The surface the binder covers is a patch of mixed character: three loops and parts of two helices, with two strand residues at its margin. It belongs to the KANL3/Tex30 alpha/beta hydrolase-like domain-containing protein from Gammaproteobacteria, and the binder is an antibody Fv, a heavy-chain and a light-chain variable domain. Residues are counted straight along each chain as shown, not by an antibody numbering scheme.

Target sequence: MAVGGKSMGGRMASLIADELQVDALVCLGYPFYAVGKPEKPRVAHLAELKTPALIIQGERDALGNRESVAGYTLSSAIELHWLRTANHDLKPLKVAGISHDQCLVESAQVIARFLRI
Starting design: VH: EVQLQESGPSLVKPSQTLSLTCSVTGDSITTSYLSWIRKFPGNKLEYMGYIGLSGRTNYHPSLKSRISITRDTSKNQHYLQLSSVTTEDTATYYCANFLMEYWGEGTLVTVSA VL: DIVLTQSPATLSVTPGDSVSLSCRASQSVRRRLHWYQQKSHESPRLLIKYAYRRISGIPSRFSGSGSGTDFTLSINSVETEDFGMYFCQQWRFNQYTFGGGTKLEIK

Co-folded model of the target and the binder:
Amino acid sequence: MAVGGKSMGGRMASLIADELQVDALVCLGYPFYAVGKPEKPRVAHLAELKTPALIIQGERDALGNRESVAGYTLSSAIELHWLRTANHDLKPLKVAGISHDQCLVESAQVIARFLRI
Amino acid sequence: EVQLQESGPSLVKPSQTLSLTCSVTGDSITTSYLSWIRKFPGNKLEYMGYIGLSGRTNYHPSLKSRISITRDTSKNQHYLQLSSVTTEDTATYYCANFLMEYWGEGTLVTVSA
Amino acid sequence: DIVLTQSPATLSVTPGDSVSLSCRASQSVRRRLHWYQQKSHESPRLLIKYAYRRISGIPSRFSGSGSGTDFTLSINSVETEDFGMYFCQQWRFNQYTFGGGTKLEIK
């Protein structure tokens, strides 16, 4: 059994994943911090997470960009997959040469490999 | 890169307390959670416990009455104390990060009269 | 208390052979089973986490499979640097139990 969700749904799933002993956690657009407050991340429980987890994140996500998240202590049970130039809705910049649909397909492929389906 | 090194006495007498230090270099965030593991003669490994980021500990049930895992983050050091040792506590002692991706070199501690 | 039973205890092979190492848990650990290698005079090295997820830098000849109670570490075309001890470890229950190990040695 896997649990997860988009944004806050993913965070809520992450808080109970270890207690429920689920097989995997999948989050899209994890809200690491409140907008504008990367110095106050809500990640303490992620540092000791035991459940294998995949977080698919846009590099420019206003709630958790690549530069800020690189400085956080996260359990090695967590695999971060960065979508190039994407925002919180997994939507890339037009100049990146990739479409929103391509980011969603990439996400689905990464999730399928992570879950082995 | 994280490096872990165990140190302490190699010989301890029965009934005494075994005390070891794990010195950590590299990423200071990883020094905030560490596990202790020991390997007995005959190649049996035993997970002893860990100390987490908040300072909360988790000990193997068979060791709970004798074990203490502590740390000094200002020195990047973690400590293992095991009281009332017997010859059955003779082992190589390792420190490792939380998910045991990085291990120290290990230190052999012999408990003998 | 959960017990992990590894078999065989010793496996003697020639380089180039392919081998499978077994780990059986006395109760289900789902996929929370890890594999370690320990060569003589070295510390353990994590190879596979969560039954099948190879650690970065571990050669692709190593693979893991299984879930629940029965797990396998496979080494395709054993190389001389692979000889040593192999341990499984469960992460479902707080004892974080290790198996008794399999020694892989040259024939």

On the target, one loop offers Q21, V22 and D23. Beside it, A47 and E48 end a helix that runs into the loop L49, K50, T51 and P52. A third loop carries T73, S75, S76 and A77, and F114, L115 and R116 lie near the end of the chain. Acid, base, small polar groups and greasy patches sit close together, so each binder side chain meets its own local chemistry. Every verdict below on binding comes from a score predicted for the modelled interface, and the structures are computed too; nothing here is measured.

The starting design is the first incumbent. Its model does not settle into a trustworthy position on the target, so its contacts can't be read. Take two changes in heavy-chain CDR3: L99H, which swaps a greasy side chain for a polar ring, and E101Q, which removes a negative charge but keeps a similar shape. Does the L99H and E101Q variant gain or lose affinity compared with the incumbent?

Prediction: it loses affinity. The variant has no reliable placement either, so the contacts can't explain the drop or divide it between the two changes. The incumbent stays.

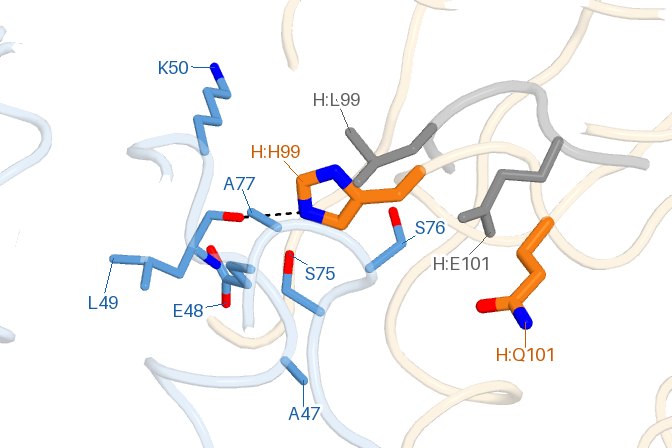
Heavy-chain L99H and E101Q near target residues E48, K50, S76 and A77, with the old side chains gray, the new ones orange and the target's residues blue. Dashes in these pictures mark polar contacts in a single prediction; the text follows the consensus of the predictions, so the two can differ.

In heavy-chain CDR1, Y33F removes only the hydroxyl from an aromatic ring. The old Y33 has no contact that can be trusted. What is the impact of Y33F on binding strength?

Prediction: binding strength decreases. With no dependable pose before or after, the cause stays open; loss of the polar hydroxyl is one possibility. The change is dropped.

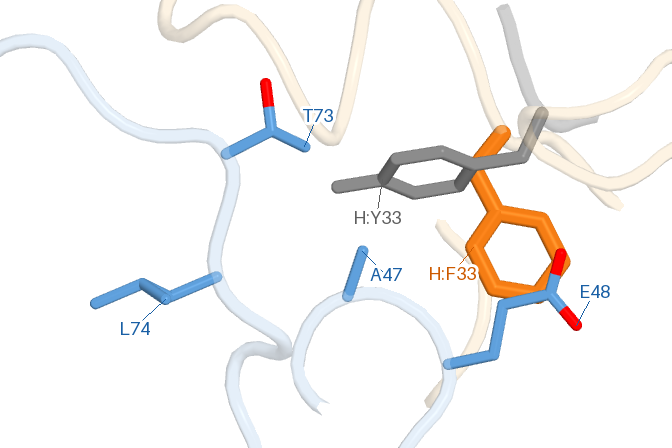
Heavy-chain Y33F near target residues A47, E48 and T73.

Two changes now fall in light-chain CDR1: R30S and R32Y. Both replace a long, positively charged side chain, one with a small hydroxyl and the other with an aromatic ring. What the arginines touched is unknown. How does predicted affinity change?

Prediction: predicted affinity rises, and both changes are carried forward. The light chain now has readable contacts. S30 hydrogen-bonds to D23, while Y32 uses its side chain to reach the backbone of V22 and lies against T51 and P52. A likely reason is that an aromatic ring suits the greasy face of P52, though the two changes can't be credited separately.

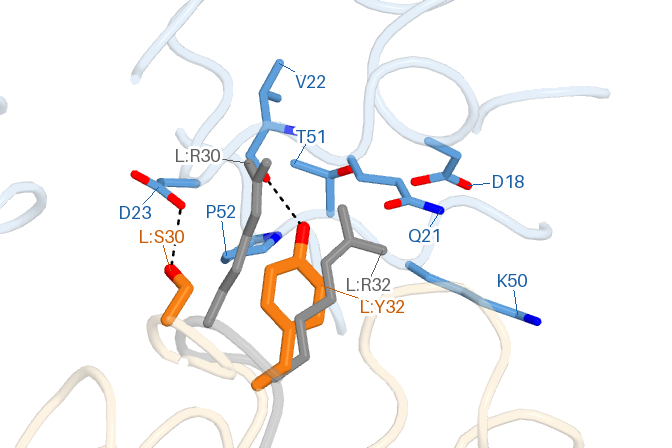
Light-chain R30S and R32Y near target residues V22, D23, T51 and P52.

In light-chain CDR3, W91 makes only slight contact with K50. The change W91N puts a much smaller, polar side chain there. Does the W91N variant gain or lose affinity compared with the incumbent?

Prediction: it gains affinity, by a large margin, and becomes the new incumbent. N91 now sits against K50 and hydrogen-bonds to it through its own backbone. Nearby, Y32 also covers K50, and the backbone of R92 bonds to Q21 and K50; a hydrogen bond from Y96 to K50 is lost. The smaller side chain probably lets this loop come closer to the target.

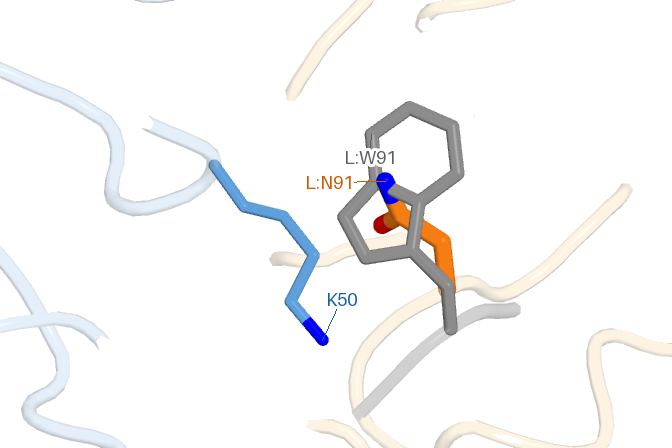
Light-chain W91N beside target residue K50.

The next design joins L99Y in heavy-chain CDR3 with Y52N in light-chain CDR2. In the incumbent, L99 rests on S76 and A77. Y52 lies against R116, and its side chain hydrogen-bonds to the backbone of F114. What is the impact of L99Y and Y52N on binding strength?

Prediction: binding strength decreases sharply. The variant no longer has a dependable position on the target, so no new contacts can be read. Two contact points change at once, a larger ring replacing leucine and a ring lost at 52, and the result doesn't say which matters more. The incumbent stays.

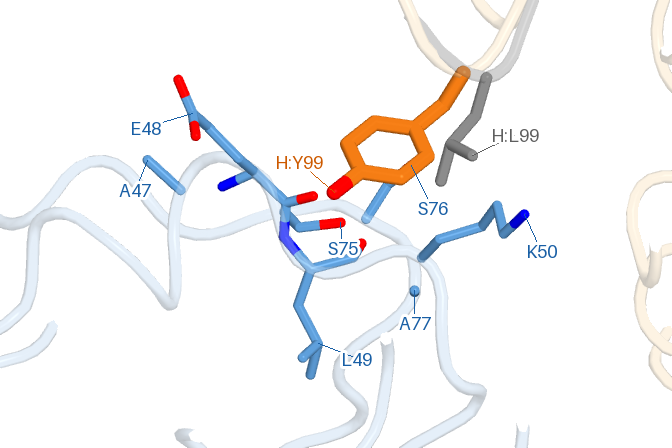
Heavy-chain L99Y near target residues S76 and A77, with the variant laid onto the earlier design's pose.

Here Y33A in heavy-chain CDR1 is paired with R92Y in light-chain CDR3. Y33 lies against E48. R92 bonds to Q21 and K50 through its backbone, while its side chain reaches the backbone of Q21 and forms a salt bridge with D23. How does predicted affinity change when both are replaced?

Prediction: predicted affinity rises, and both changes are carried forward. A33 only grazes E48. Y92 keeps the backbone bonds and the side-chain bond to Q21, gives up the salt bridge, and now packs against Q21. That broad aromatic contact may make up for the lost charge pair, but the gain belongs to the pair of changes.

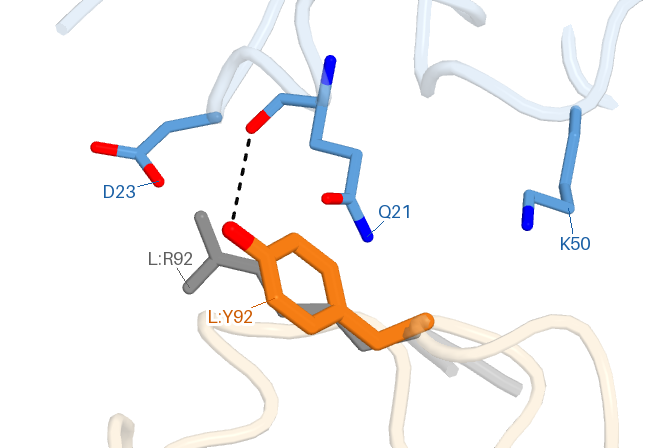
Light-chain R92Y near target residues Q21, D23 and K50.

Back in heavy-chain CDR3, E101 hydrogen-bonds to S76. The change E101S shortens the side chain and removes its charge. Does the E101S variant gain or lose affinity compared with the incumbent?

Prediction: it loses affinity. S101 hardly meets S76. L99 also lets go of S76, and Y92 loses its side-chain bond to the backbone of Q21. Serine is probably too short to keep the hydrogen bond that E101 makes. The change is dropped.

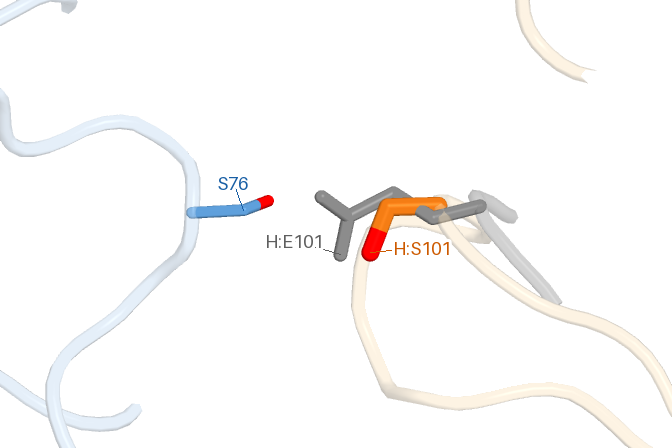
Heavy-chain E101S beside target residue S76.

The same position takes a different residue in E101D, which keeps the acid but shortens it. It comes with F93S in light-chain CDR3, where F93 lightly touches Q21 and K50. What is the impact of E101D and F93S on binding strength?

Prediction: binding strength is unaffected, and the incumbent stays. D101 keeps the hydrogen bond to S76, and S93 still brushes K50. N94 gains a hydrogen bond to K50, while L99 and Y92 lose the same contacts as in the E101S design. Those two losses therefore need not lower the predicted affinity by themselves, which points to the acid's bond with S76 as the part worth keeping.

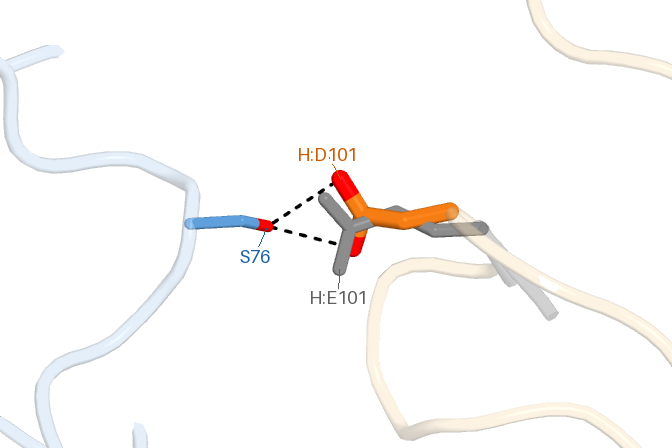
Heavy-chain E101D beside target residue S76.

In heavy-chain CDR1, T31 has no lasting contact with the target. The change T31N adds a longer, amide-bearing side chain. How does predicted affinity change?

Prediction: predicted affinity holds steady, so the change isn't adopted. N31 does hydrogen-bond to T73 and lie against it, as a longer polar side chain can. The contacts don't show why this brings no gain.

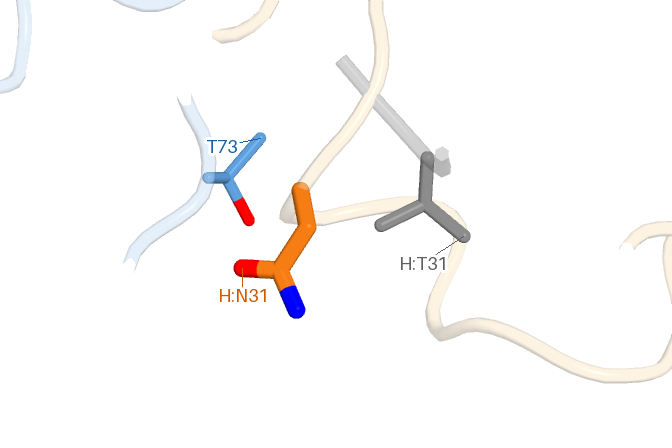
Heavy-chain T31N beside target residue T73, with the old binder laid onto the new pose.

Two light-chain changes come together: Y32W in CDR1 and N91L in CDR3. Y32 covers K50, T51 and P52, and its side chain bonds to T51 and to the backbone of V22. N91 packs against K50 and bonds to it through its backbone. Does the Y32W and N91L variant gain or lose affinity compared with the incumbent?

Prediction: it loses affinity. W32 still covers K50, T51 and P52 but makes neither hydrogen bond; L91 keeps its backbone bond to K50 without the packing. F98 gains contact with K50, while L99 loses S76 and Y92 loses bonds to Q21 and K50. Tryptophan's lack of a hydroxyl may be part of the cause, but the two changes can't be separated. The incumbent stays.

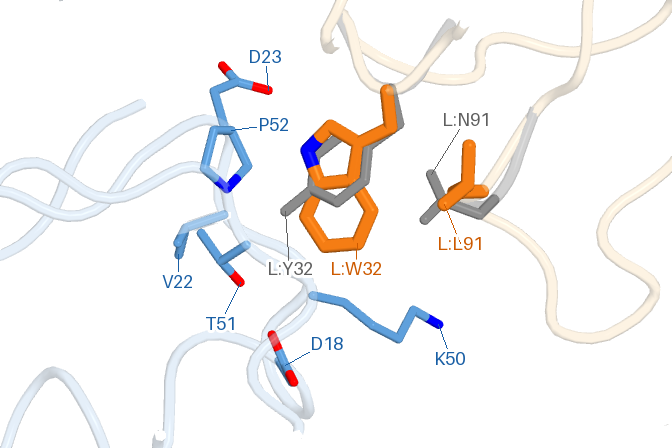
Light-chain Y32W and N91L near target residues V22, K50, T51 and P52.

In light-chain CDR3, Y92 packs against Q21, its side chain bonds to the backbone of Q21, and its own backbone bonds to Q21 and K50. The change Y92T keeps a hydroxyl but removes the ring. What is the impact of Y92T on binding strength?

Prediction: binding strength decreases sharply, and the change is dropped. T92 only skims Q21 and K50. Elsewhere, S30 loses D23, R31 loses the backbone of F114 and L99 loses S76. New contacts from F98 to K50, F93 to Q21 and R53 to the backbone of F114 don't make up for this. Threonine is probably too small to cover Q21 as the ring does.

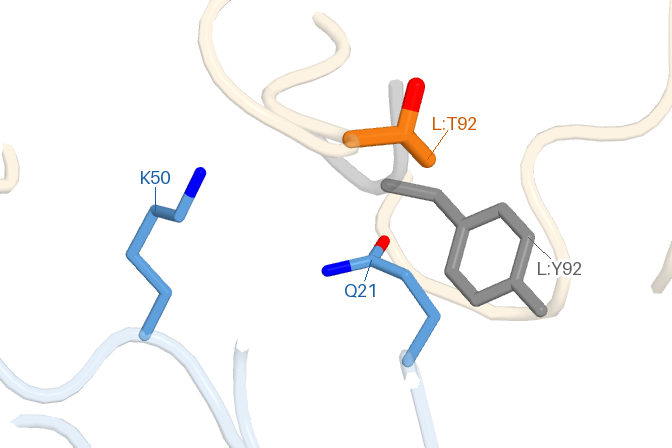
Light-chain Y92T near target residues Q21 and K50.

Light-chain CDR2 takes two changes, Y50R and Y52S. Y50 lies against P52 and A77, and its side chain bonds to the backbone of K50. Y52 lies against R116. How does predicted affinity change when both rings go?

Prediction: predicted affinity falls steeply. The variant finds no position that can be trusted, so its new contacts are unknown. Placing a positive arginine near K50 and losing two aromatic surfaces are both plausible causes, and this design can't tell them apart. The incumbent stays.

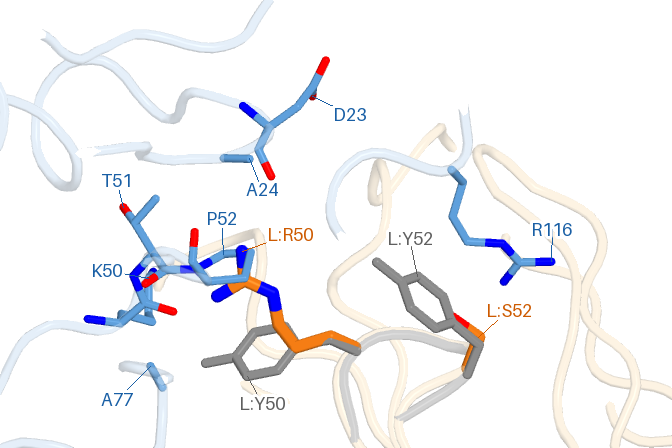
Light-chain Y50R and Y52S near target residues K50, P52, A77 and R116, with the variant laid onto the earlier design's pose.

In heavy-chain CDR2, G52 lightly touches E48, while L53 packs against E48 and bonds to it through its backbone. The changes are G52S and L53A. Does this variant gain or lose affinity compared with the incumbent?

Prediction: neither; affinity is conserved, and the incumbent stays. S52 still brushes E48, and A53 keeps the backbone bond but loses the packing. A greasy side chain on a charged glutamate may add little, which would fit this result.

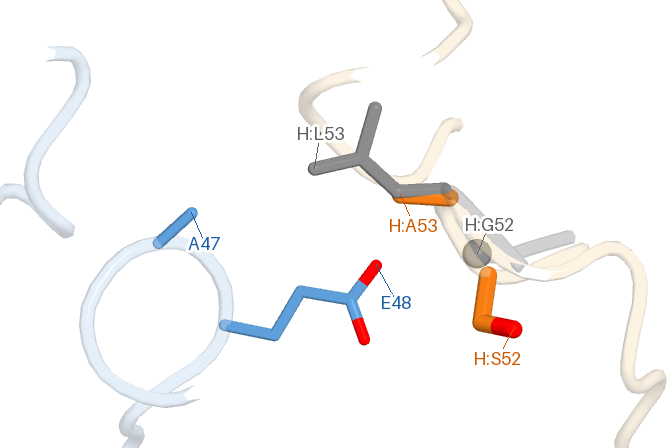
Heavy-chain G52S and L53A near target residues A47 and E48.

This design has G52S alone, with L53 left in place. G52 has only its light touch on E48. What is the impact of G52S on binding strength?

Prediction: binding strength is unaffected. S52 touches E48 as lightly as glycine does, so a small hydroxyl changes little here. The change isn't adopted.

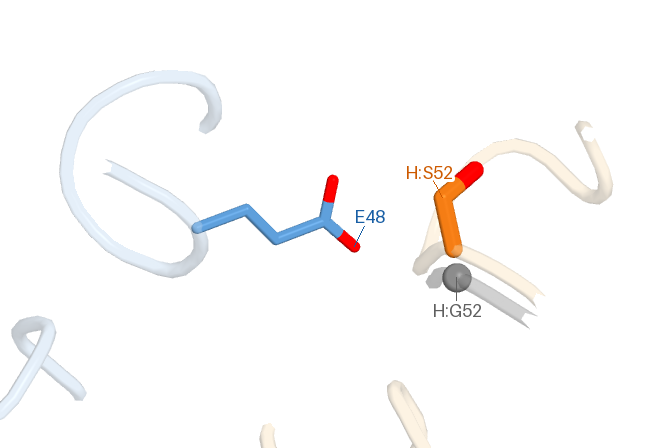
Heavy-chain G52S beside target residue E48.

In heavy-chain CDR1, L34 has no lasting contact with the target. The change L34V trims one greasy side chain to a slightly smaller one. How does predicted affinity change?

Prediction: predicted affinity holds steady. V34 doesn't meet the target either, and the two side chains are alike in character. The incumbent stays.

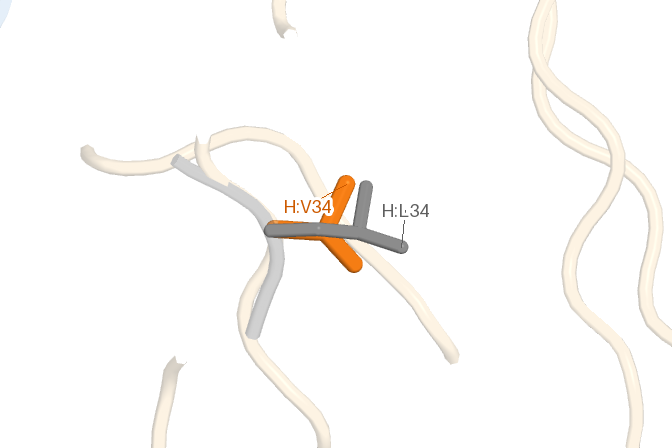
Heavy-chain L34V, with no target residue close enough to be drawn.

In heavy-chain CDR2, S54 slightly touches E48. The change S54D brings in a negative charge. Does the S54D variant gain or lose affinity compared with the incumbent?

Prediction: neither; affinity is conserved. D54 has no lasting contact with the target. Two negative charges would be expected to repel, but the touch given up was slight. The change isn't adopted.

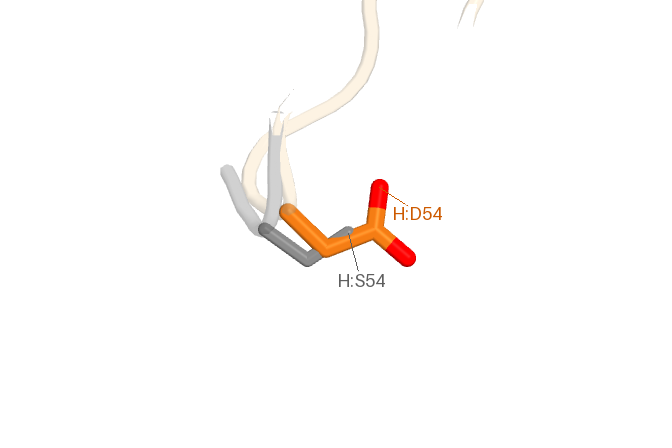
Heavy-chain S54D, with no target residue close enough to be drawn.

Two changes sit in heavy-chain CDR1: I29R and S32T. I29 grazes T73, and S32 doesn't reach the target. What is their joint impact on binding strength?

Prediction: binding strength is unaffected. Neither R29 nor T32 makes a lasting contact, which fits positions at the edge of the interface. The incumbent stays.

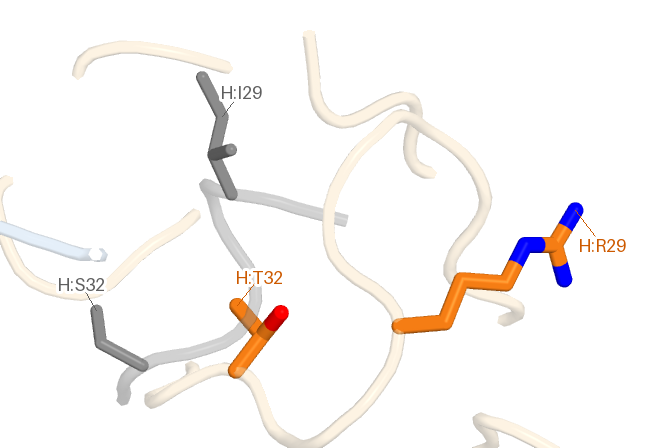
Heavy-chain I29R and S32T, with the old binder laid onto the new pose and no target residue close enough to be drawn.

E101D returns in heavy-chain CDR3, now with Y52F in light-chain CDR2. E101 bonds to S76, and Y52 lies against R116. Y52F keeps the ring and removes the hydroxyl. How does predicted affinity change?

Prediction: predicted affinity holds steady, so neither change is adopted. D101 keeps its bond to S76 and F52 still covers R116. R53 gains a bond to the backbone of F114, while R31 loses its own there, L99 loses S76 and Y32 loses T51. The ring at 52 seems to matter more than its hydroxyl.

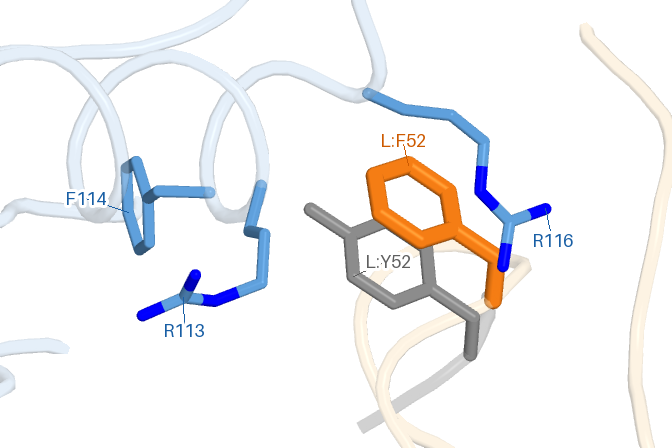
Light-chain Y52F near target residues F114 and R116.

The overall best is therefore the design that took up Y33A and R92Y. Counted from the start, it carries heavy-chain Y33A and light-chain R30S, R32Y, W91N and R92Y. Its predicted affinity is far above that of the starting design, and its modelled interface is well defined.

Final design: VH: EVQLQESGPSLVKPSQTLSLTCSVTGDSITTSALSWIRKFPGNKLEYMGYIGLSGRTNYHPSLKSRISITRDTSKNQHYLQLSSVTTEDTATYYCANFLMEYWGEGTLVTVSA VL: DIVLTQSPATLSVTPGDSVSLSCRASQSVSRYLHWYQQKSHESPRLLIKYAYRRISGIPSRFSGSGSGTDFTLSINSVETEDFGMYFCQQNYFNQYTFGGGTKLEIK

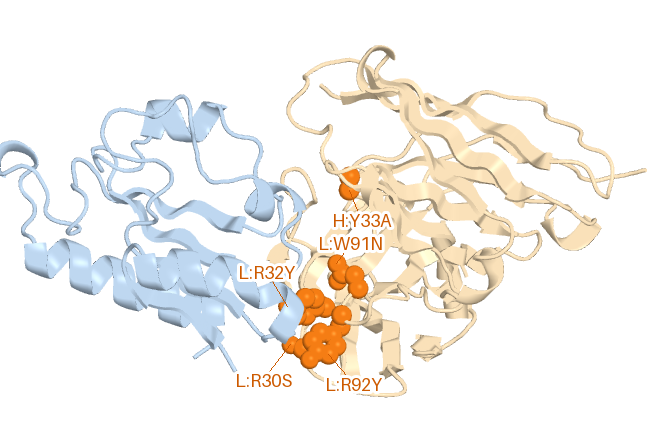
The whole final complex, with the target pale blue, the binder pale orange and the side chains that differ from the start as orange spheres.

What does this target want from a binder? The predictions favor a light chain that does most of the gripping. At light-chain 92, they favor a tyrosine that can cover Q21; threonine is a poor substitute. At 91, a small polar asparagine beside K50 is strongly favored over tryptophan. At 32, tyrosine suits K50, T51 and P52, although both results there came from paired changes. Tyrosine at 50 and an aromatic ring at 52 also look valuable: the designs that lost the ring at 52 fell sharply, but each carried a second change, while phenylalanine was tolerated.

On the heavy chain, the predictions favor an acid at 101 that can hydrogen-bond to S76; aspartate serves about as well as glutamate, and serine does not. Leucine at 99 is best kept, with some doubt, since histidine and tyrosine were each tried only alongside another change. The positions tried around E48 and T73 in heavy-chain CDR1 and CDR2 mostly tolerate change, so they offer freedom more than affinity. Position 33 is less clear: phenylalanine did worse in the starting design, while alanine was part of a pair that did better.

The predictions advise against bulk at light-chain 91, a small side chain at 92, and loss of the acid at heavy-chain 101. They also caution that an added contact, such as N31 with T73, doesn't always bring a predicted gain.